# Designing an antibody against ribosomal protein bS6

A binder at this site faces a mixed surface: β-strands and loops where acidic side chains lie among basic, aliphatic and aromatic ones. It has to cover the nonpolar parts while accommodating the neighbouring charges. The target is small ribosomal subunit protein bS6 from the Microgenomates group, and the binder is an antibody Fv.

Target sequence: MKLVKNSSQRDYEVTYLLTGDLLDAEVAKIRKEITDLVTKLKGKVVEEQDWERKLLAYKIRHLGKAHQEAIFTHLIVQLAPEKVRKLNKELDLHRQIMRHLIVQKEAGEAVEKKESETKKNIKKEESKK

Starting design: VH: EVKLVESEGGLVQPGSSMKFSCTASGFTFSNYSMAWVRQVPGKGLEWVANIIPDGILIDYLDSLKSRFIISRDNAKNILYLQMSSLKSEDTATYYCARDFRLWAMDYWGQGTTLTVSS VL: DIVMTQSQKFMSTSVGDRVSVTCKASQNIRSLLAWYQQKPGQSPKALIYSASNRFSGVPDRFTGSGSGTDFTLTINNVQSEDLAYFCQQSKRFPLTFGGGTKLEIK

Predicted structure:
Amino acid sequence: MKLVKNSSQRDYEVTYLLTGDLLDAEVAKIRKEITDLVTKLKGKVVEEQDWERKLLAYKIRHLGKAHQEAIFTHLIVQLAPEKVRKLNKELDLHRQIMRHLIVQKEAGEAVEKKESETKKNIKKEESKK
Amino acid sequence: EVKLVESEGGLVQPGSSMKFSCTASGFTFSNYSMAWVRQVPGKGLEWVANIIPDGILIDYLDSLKSRFIISRDNAKNILYLQMSSLKSEDTATYYCARDFRLWAMDYWGQGTTLTVSS
Amino acid sequence: DIVMTQSQKFMSTSVGDRVSVTCKASQNIRSLLAWYQQKPGQSPKALIYSASNRFSGVPDRFTGSGSGTDFTLTINNVQSEDLAYFCQQSKRFPLTFGGGTKLEIK
């Protein structure tokens, strides 16, 4: 019996911080670049929240400059787990992204019920981040 | 099972300080953004503060930002709210809450009551 | 700040009825709206996120609808307990809640 291969995509929460000194047009361009990257990786942007410029709790040094403000973008993407490494690498290489975080969220459907019964395997999903 | 448990509340005088903690269990705390929300008796809910997993982004209700400090200890799975220069209008039940996605909170603690009275 | 208005503070109903709780945002919030239920003496419970998606374990008698500025929580088969329902937007900080709608069961 072969494995049932249906959707291998999972929901990921992506947060990235742009340098706070960017113009609005530059921010819009970068946000489009990132959503286009998700599509190129055969994923889908499910939701996007654009936060305003925010004062950071502590300064970040990025490319030799200290930044006290950042522009946050928060995405929910559906993406195959094997594509997450590529997304992560592309975000790491982006010169105007000071920090990013990719977190796998629960699938939120009945298919995911059995994970609540196997609490001993807490390392499985967390170590892939 | 996801659980959030706030520390004991109290009665304090105006100008006092108080610290609440919220102990999390049943999930990977360090992966989740967290918030404090308060409720004045007989009134609606008011967002107080939030913090993302690594603590770099913290936001407060503007009227509270000079007096309230949110923090987290990811090693101990504890969310904190330090409150200073307390006023009678800070009297409320305080809830810690977990962000599911895009600041929709899926789990809430049982709440802890602060009373600020002279 | 985005103001969330629940114009009906109280609604009279009976067990088994269908009721609609409304929520209006002062500006376009797309679908960034959550609904919560609160029983007397208890903490809020999550019902709906992103305007129309039920949280895990929420019965399908709860249905969220709307986008933009006008949102509705529809409750089929109302139960016998006094309950309050709150909407919340997450388009912008500060996060803001509606004033709540309490069902009065007769």

Nothing here is measured: the structures are predicted, and each effect on binding is a computed judgement of the modelled interface. H: and L: mark the binder's heavy and light chains, each numbered sequentially, and unprefixed residues belong to the target. Each trial modifies the working design, the best so far, and is compared with it.

## 1. H:Leu57Val

My guess from the prediction is that H:Leu57Val leaves binding about unchanged. In CDR-H2, leucine lies against Trp51, Lys54 and Phe72. The shorter valine keeps both aromatic partners but loses Lys54 as the binder shifts. Leucine stays.

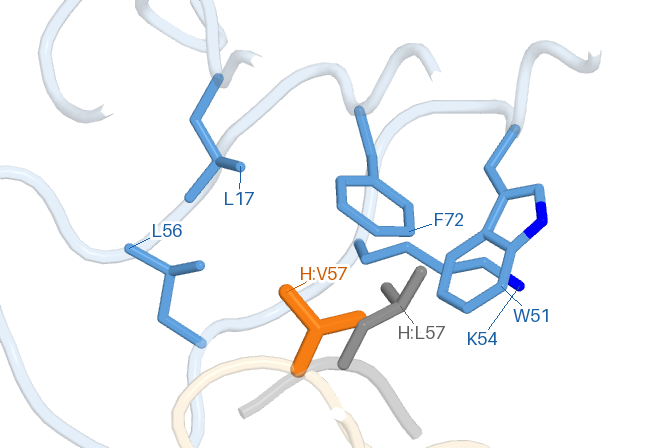
H:Leu57Val near Trp51, Lys54 and Phe72, with the old side chain gray, the new one orange and target residues blue. Only one of the repeated predictions is pictured each time, with dashes for its possible hydrogen bonds; only those that persist from model to model count as bonds in the text.

## 2. H:Pro53Ile + H:Ile56Glu

Here is the computed call for H:Pro53Ile + H:Ile56Glu: binding is down. The proline rests on Leu101, while H:Ile56 nestles among Leu17, Leu56, Tyr58 and Ile60. The variant cannot be placed reliably, so its contacts are unknown. A charge in that nonpolar patch is a plausible cost, as is losing proline's rigidity. Both changes are dropped.

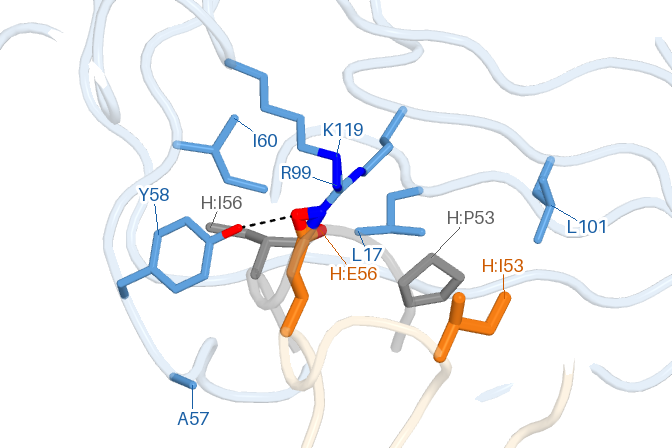
H:Pro53Ile + H:Ile56Glu near Leu17, Tyr58, Ile60 and Leu101.

## 3. H:Thr28Arg + H:Ile58Val

Carrying H:Thr28Arg + H:Ile58Val, the binder is predicted to attach more firmly. In CDR-H1, threonine has no lasting partner, whereas arginine forms a salt bridge with Glu106. Valine gives up isoleucine's contact with Ala57. The new charge pair is the likelier benefit, though neither change is tested alone. Both enter the working design.

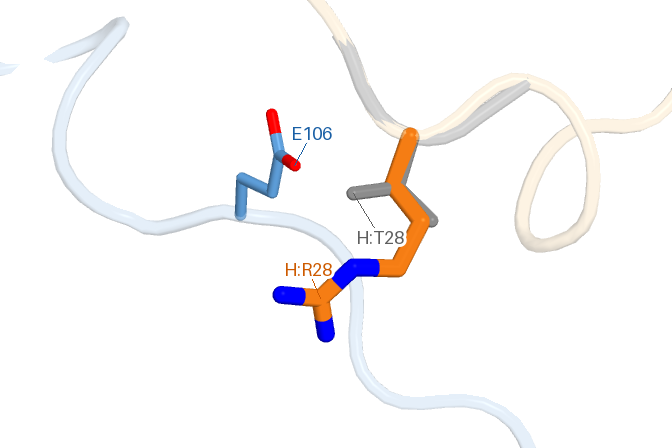
H:Thr28Arg beside Glu106, with the old binder overlaid on the new pose.

## 4. H:Asp106Glu

H:Asp106Glu on the binder: predicted binding falls below the working design's. Neither acid at this CDR-H3 position holds a target contact. The binder moves, but the contacts do not explain the loss. Aspartate stays.

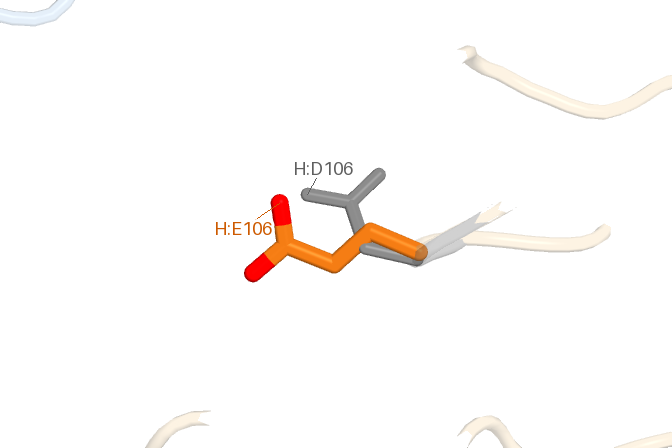
H:Asp106Glu, with the old binder overlaid on the new pose and no target residue close enough to draw.

## 5. H:Leu57Val + H:Arg101Tyr

I expect H:Leu57Val + H:Arg101Tyr to weaken binding. Valine keeps Lys54 and trades Phe72 for Leu17. In CDR-H3, tyrosine retains arginine's packing on Ile76 but forfeits its salt bridge to Asp11. Removing a positive charge from this acidic neighbourhood may be the cost. The pair is set aside.

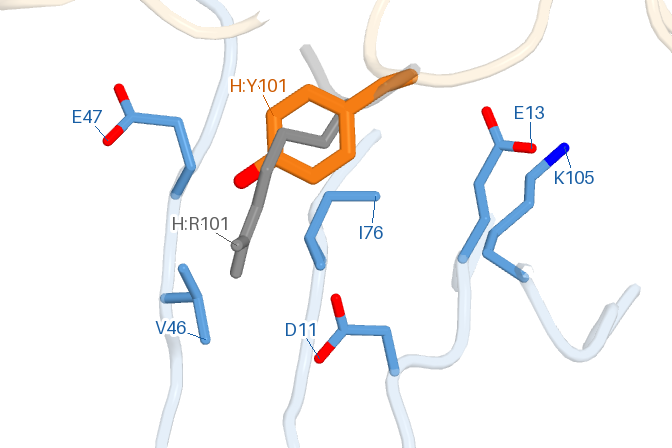
H:Arg101Tyr near Asp11, Glu13 and Ile76.

## 6. H:Asp99Tyr + L:Arg92Gly

For H:Asp99Tyr + L:Arg92Gly, the computed call is weaker binding. Tyrosine removes a carboxylate from beside Glu13 but finds no steady partner. In CDR-L3, glycine abolishes arginine's salt bridge to Asp50, which may outweigh any relief from repulsion. Neither change is kept.

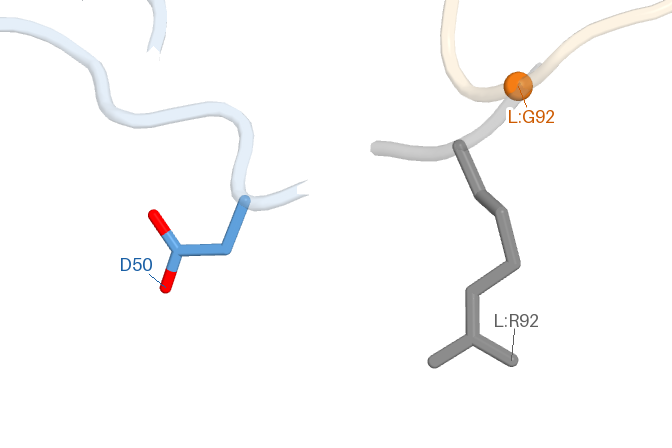
L:Arg92Gly beside Asp50.

## 7. H:Asp99Thr + H:Arg101Tyr

With H:Asp99Thr + H:Arg101Tyr, the binder is expected to hold more firmly. Threonine ends the like-charge encounter with Glu13 without making a contact itself. Tyrosine replaces the Asp11 salt bridge with a hydrogen bond and packs against Asp11 and Ile76. Arginine may be easier to spare once the nearby binder acid is gone.

The pose also adjusts: H:Arg28 pairs with Glu109, and H:Asn31 hydrogen-bonds to the Gly108 backbone. Both changes are carried forward.

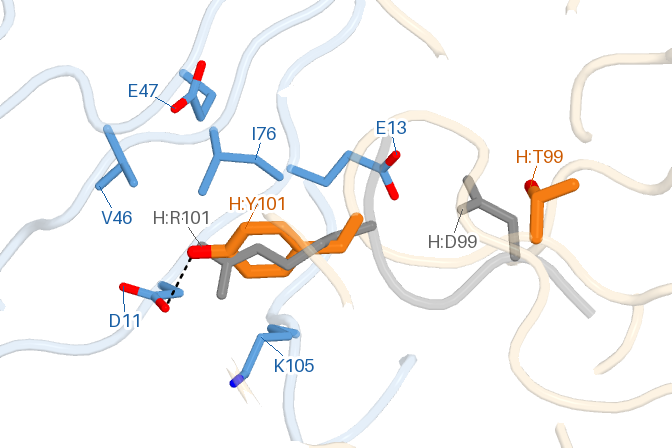
H:Asp99Thr + H:Arg101Tyr near Asp11, Glu13 and Ile76.

## 8. H:Tyr32Leu + H:Tyr101Leu

H:Tyr32Leu + H:Tyr101Leu on the binder: predicted binding drops sharply. H:Leu32 loses tyrosine's contact with Gly108 and only grazes Val103. H:Leu101 keeps Ile76 and gains Lys105 and a backbone-mediated hydrogen bond with Glu13, but lets go of Asp11. CDR-H1 also loses its links to Gly108 and Glu109, so the damage may be shared. Both tyrosines stay.

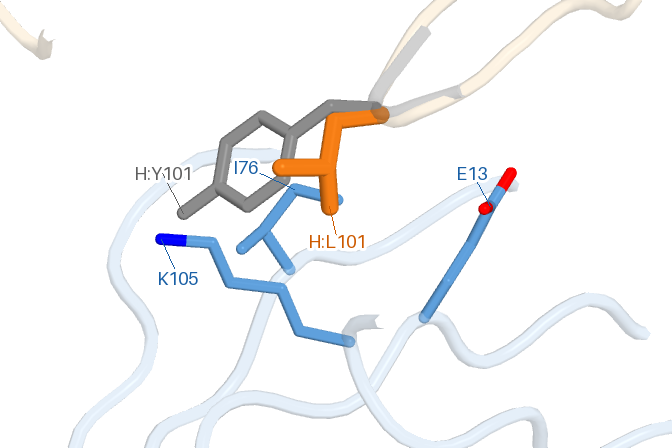
H:Tyr101Leu near Glu13, Ile76 and Lys105, with the old binder overlaid on the new pose.

## 9. H:Tyr101Thr + L:Ser90Gln

My reading of the prediction is that H:Tyr101Thr + L:Ser90Gln greatly weakens binding. Threonine touches Ile76 but seems too short to reach Asp11. Glutamine preserves serine's backbone-mediated hydrogen bond to Gln49. The same CDR-H1 links disappear. Losing tyrosine is the more visible cost, although it is not isolated, and the pair is dropped.

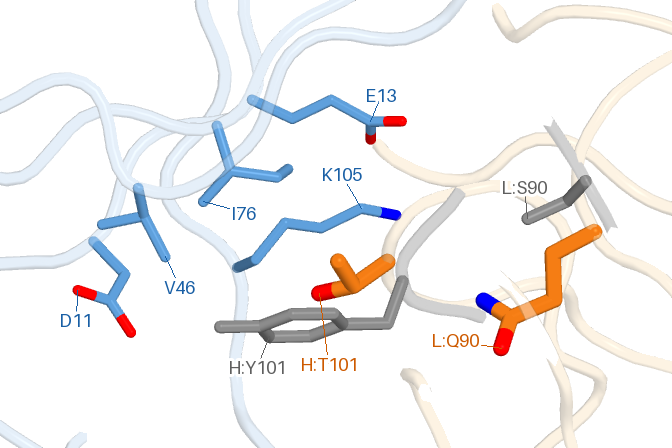
H:Tyr101Thr + L:Ser90Gln, with target residues Asp11, Glu13 and Ile76.

## 10. L:Tyr49Met

The computed call for L:Tyr49Met is that binding is far down. This framework tyrosine has no steady target contact, and methionine merely brushes Ala110. Yet the binder shifts, breaking the H:Arg28 salt bridge and the H:Asn31 hydrogen bond. The ring may support the binding loops indirectly, and it stays.

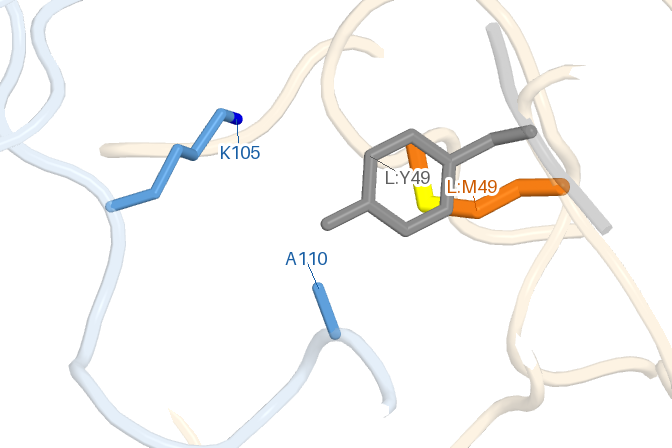
L:Tyr49Met near Lys105 and Ala110.

## 11. H:Phe100Gly + L:Ser50Asn

Carrying H:Phe100Gly + L:Ser50Asn, the binder is predicted to attach much less firmly. Phenylalanine lies against Lys105, whereas glycine only skims Lys105 and Glu13 and probably loosens CDR-H3. In CDR-L2, asparagine loses serine's faint touch on Glu47. The CDR-H1 links to Gly108 and Glu109 break again. Neither change is kept.

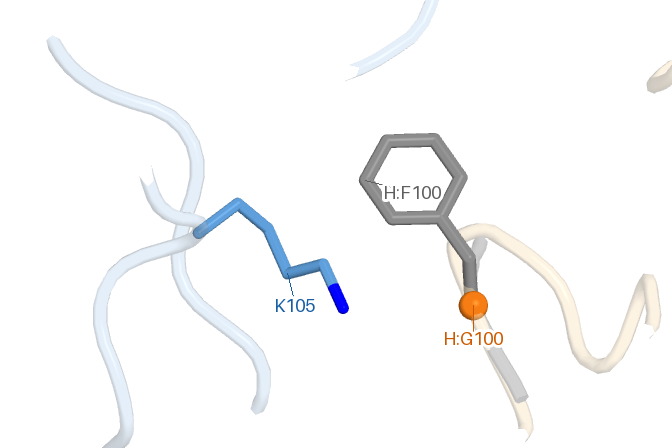
H:Phe100Gly beside Lys105, with the old binder overlaid on the new pose.

## 12. H:Tyr32Phe + L:Phe93Tyr

H:Tyr32Phe + L:Phe93Tyr on the binder: modelled binding is far below the working design's. Without its hydroxyl, H:Phe32 leaves Gly108 and scarcely meets Lys105. With one added, L:Tyr93 keeps Lys54 and gains Trp51, but loses Phe72 and both packing and a backbone-mediated hydrogen bond with Glu52. Either ring may need a precise fit, and both revert.

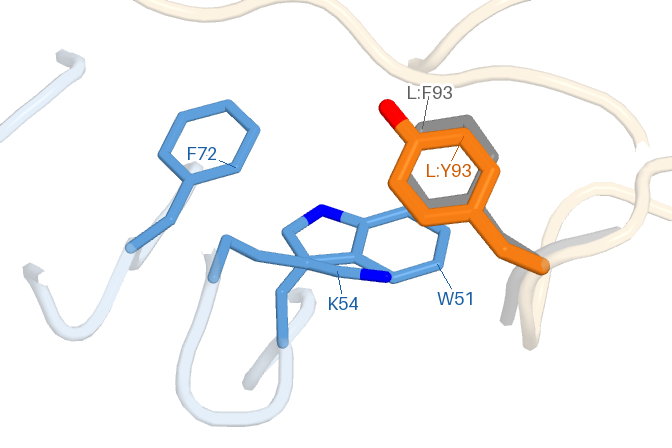
L:Phe93Tyr near Trp51, Lys54 and Phe72, with the old binder overlaid on the new pose.

## 13. H:Ile52Gln + H:Gly55Asp

My guess from the model is that H:Ile52Gln + H:Gly55Asp weakens binding. Isoleucine packs against Phe72, while polar glutamine only grazes Thr15, Phe72 and His74. Aspartate turns glycine's light touch on Tyr58 into a hydrogen bond. That apparently cannot offset poorer packing and rearranged CDR-H1 contacts. The pair is dropped.

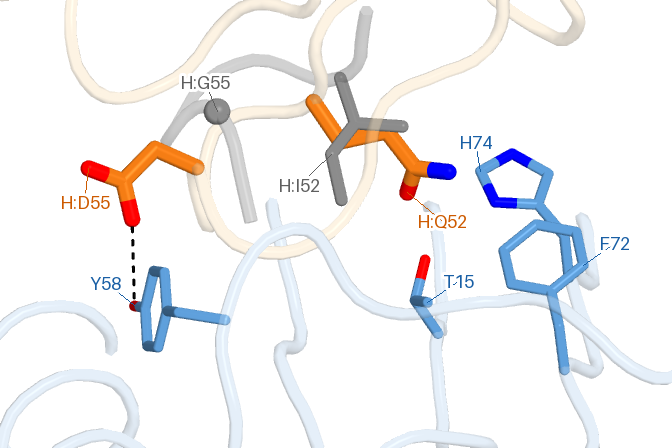
H:Ile52Gln + H:Gly55Asp near Thr15, Tyr58, Phe72 and His74.

## 14. H:Trp103Phe

Here is the predicted effect of H:Trp103Phe: binding is sharply down. This CDR-H3 tryptophan hydrogen-bonds with Gln49 and His74 and packs against Phe72 and His74. Phenylalanine touches Gln49, Trp51 and His74, but loses Phe72 and the hydrogen bonds. Indole's size and NH group both appear useful, so tryptophan stays.

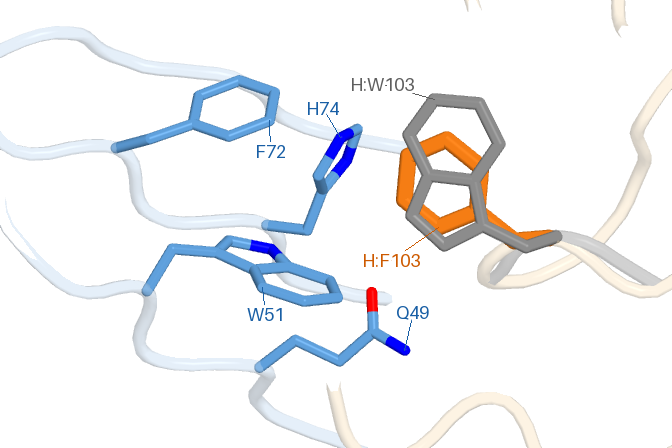
H:Trp103Phe among Gln49, Trp51, Phe72 and His74, with the old binder overlaid on the new pose.

## 15. H:Leu57Val

Carrying H:Leu57Val, the binder is predicted to attach more firmly. Valine now keeps both of leucine's partners, Lys54 and Phe72, and adds Leu17. In trials 1 and 5 it gave up a partner, so its value seems to depend on how the binder sits. It joins the working design.

This variant differs from that of trial 5 only by H:Asp99Thr, which isolates a predicted benefit for threonine in this background.

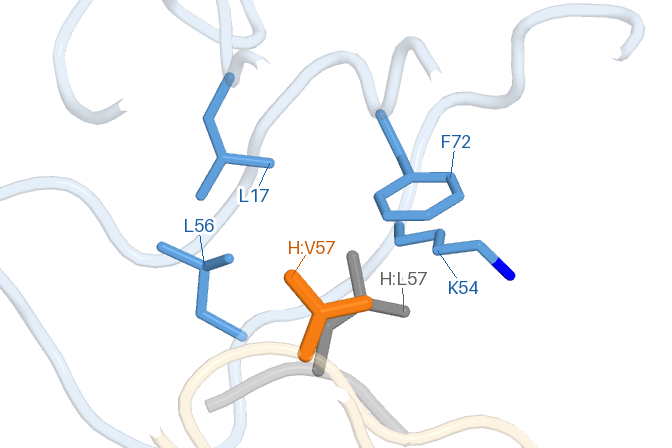
H:Leu57Val among Leu17, Lys54 and Phe72.

## 16. L:Leu32Ile

L:Leu32Ile on the binder: predicted binding is about level with the working design's. Both isomers pack against Glu47 from CDR-L1, and the contact changes in CDR-H3 bring no clear net gain. Leucine stays.

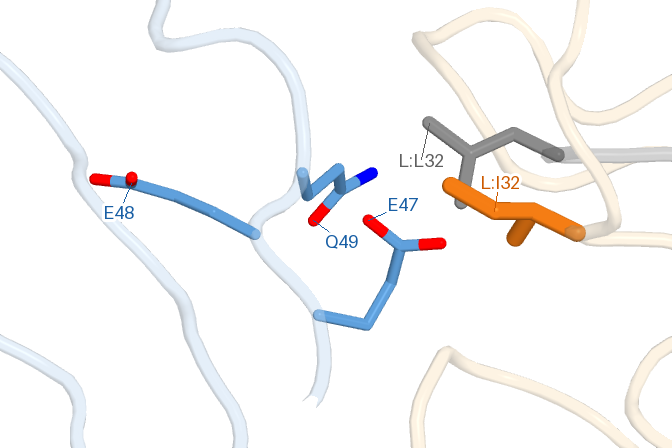
L:Leu32Ile near Glu47, Glu48 and Gln49.

## What this target wants

The best design comes from trial 15 and carries H:Thr28Arg + H:Leu57Val + H:Ile58Val + H:Asp99Thr + H:Arg101Tyr. Its interface is modelled with confidence, and its predicted binding is far better than the starting design's.

Final design: VH: EVKLVESEGGLVQPGSSMKFSCTASGFRFSNYSMAWVRQVPGKGLEWVANIIPDGIVVDYLDSLKSRFIISRDNAKNILYLQMSSLKSEDTATYYCARTFYLWAMDYWGQGTTLTVSS VL: DIVMTQSQKFMSTSVGDRVSVTCKASQNIRSLLAWYQQKPGQSPKALIYSASNRFSGVPDRFTGSGSGTDFTLTINNVQSEDLAYFCQQSKRFPLTFGGGTKLEIK

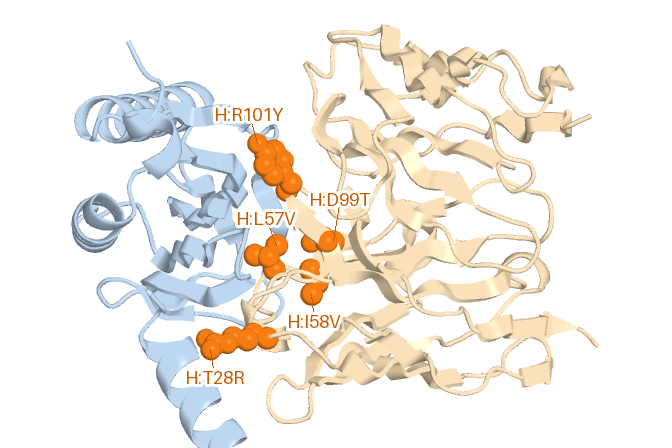
The final complex, with the target pale blue, the binder pale orange and changed side chains as orange spheres.

The predictions favor nonpolar side chains at H:Ile52, H:Pro53, H:Ile56 and H:Val57, covering the surface around Leu17, Ile60, Phe72 and Leu101. In CDR-H3 they favor H:Phe100 against Lys105, H:Tyr101 spanning Asp11 and Ile76, and above all H:Trp103, which combines packing with hydrogen bonds at Gln49 and His74. H:Leu102 adds nonpolar contact but is never varied.

Around this core, the favored design pairs opposite charges: H:Arg28 with Glu109, H:Asp54 with Arg99, H:Asp59 with Lys54, and L:Lys91 and L:Arg92 with Asp50. Position 99 of the heavy chain does best with small, neutral threonine. The H:Asn31 hydrogen bond to Gly108 is worth preserving, since every large predicted loss breaks it.

The predictions argue against an acid facing Glu13, polar residues in the CDR-H2 packing positions, and replacing the aromatic rings, including H:Tyr32 and L:Phe93, though most of this evidence comes from paired changes. They also favor leaving L:Tyr49 and H:Asp106 alone, even though neither steadily touches the target.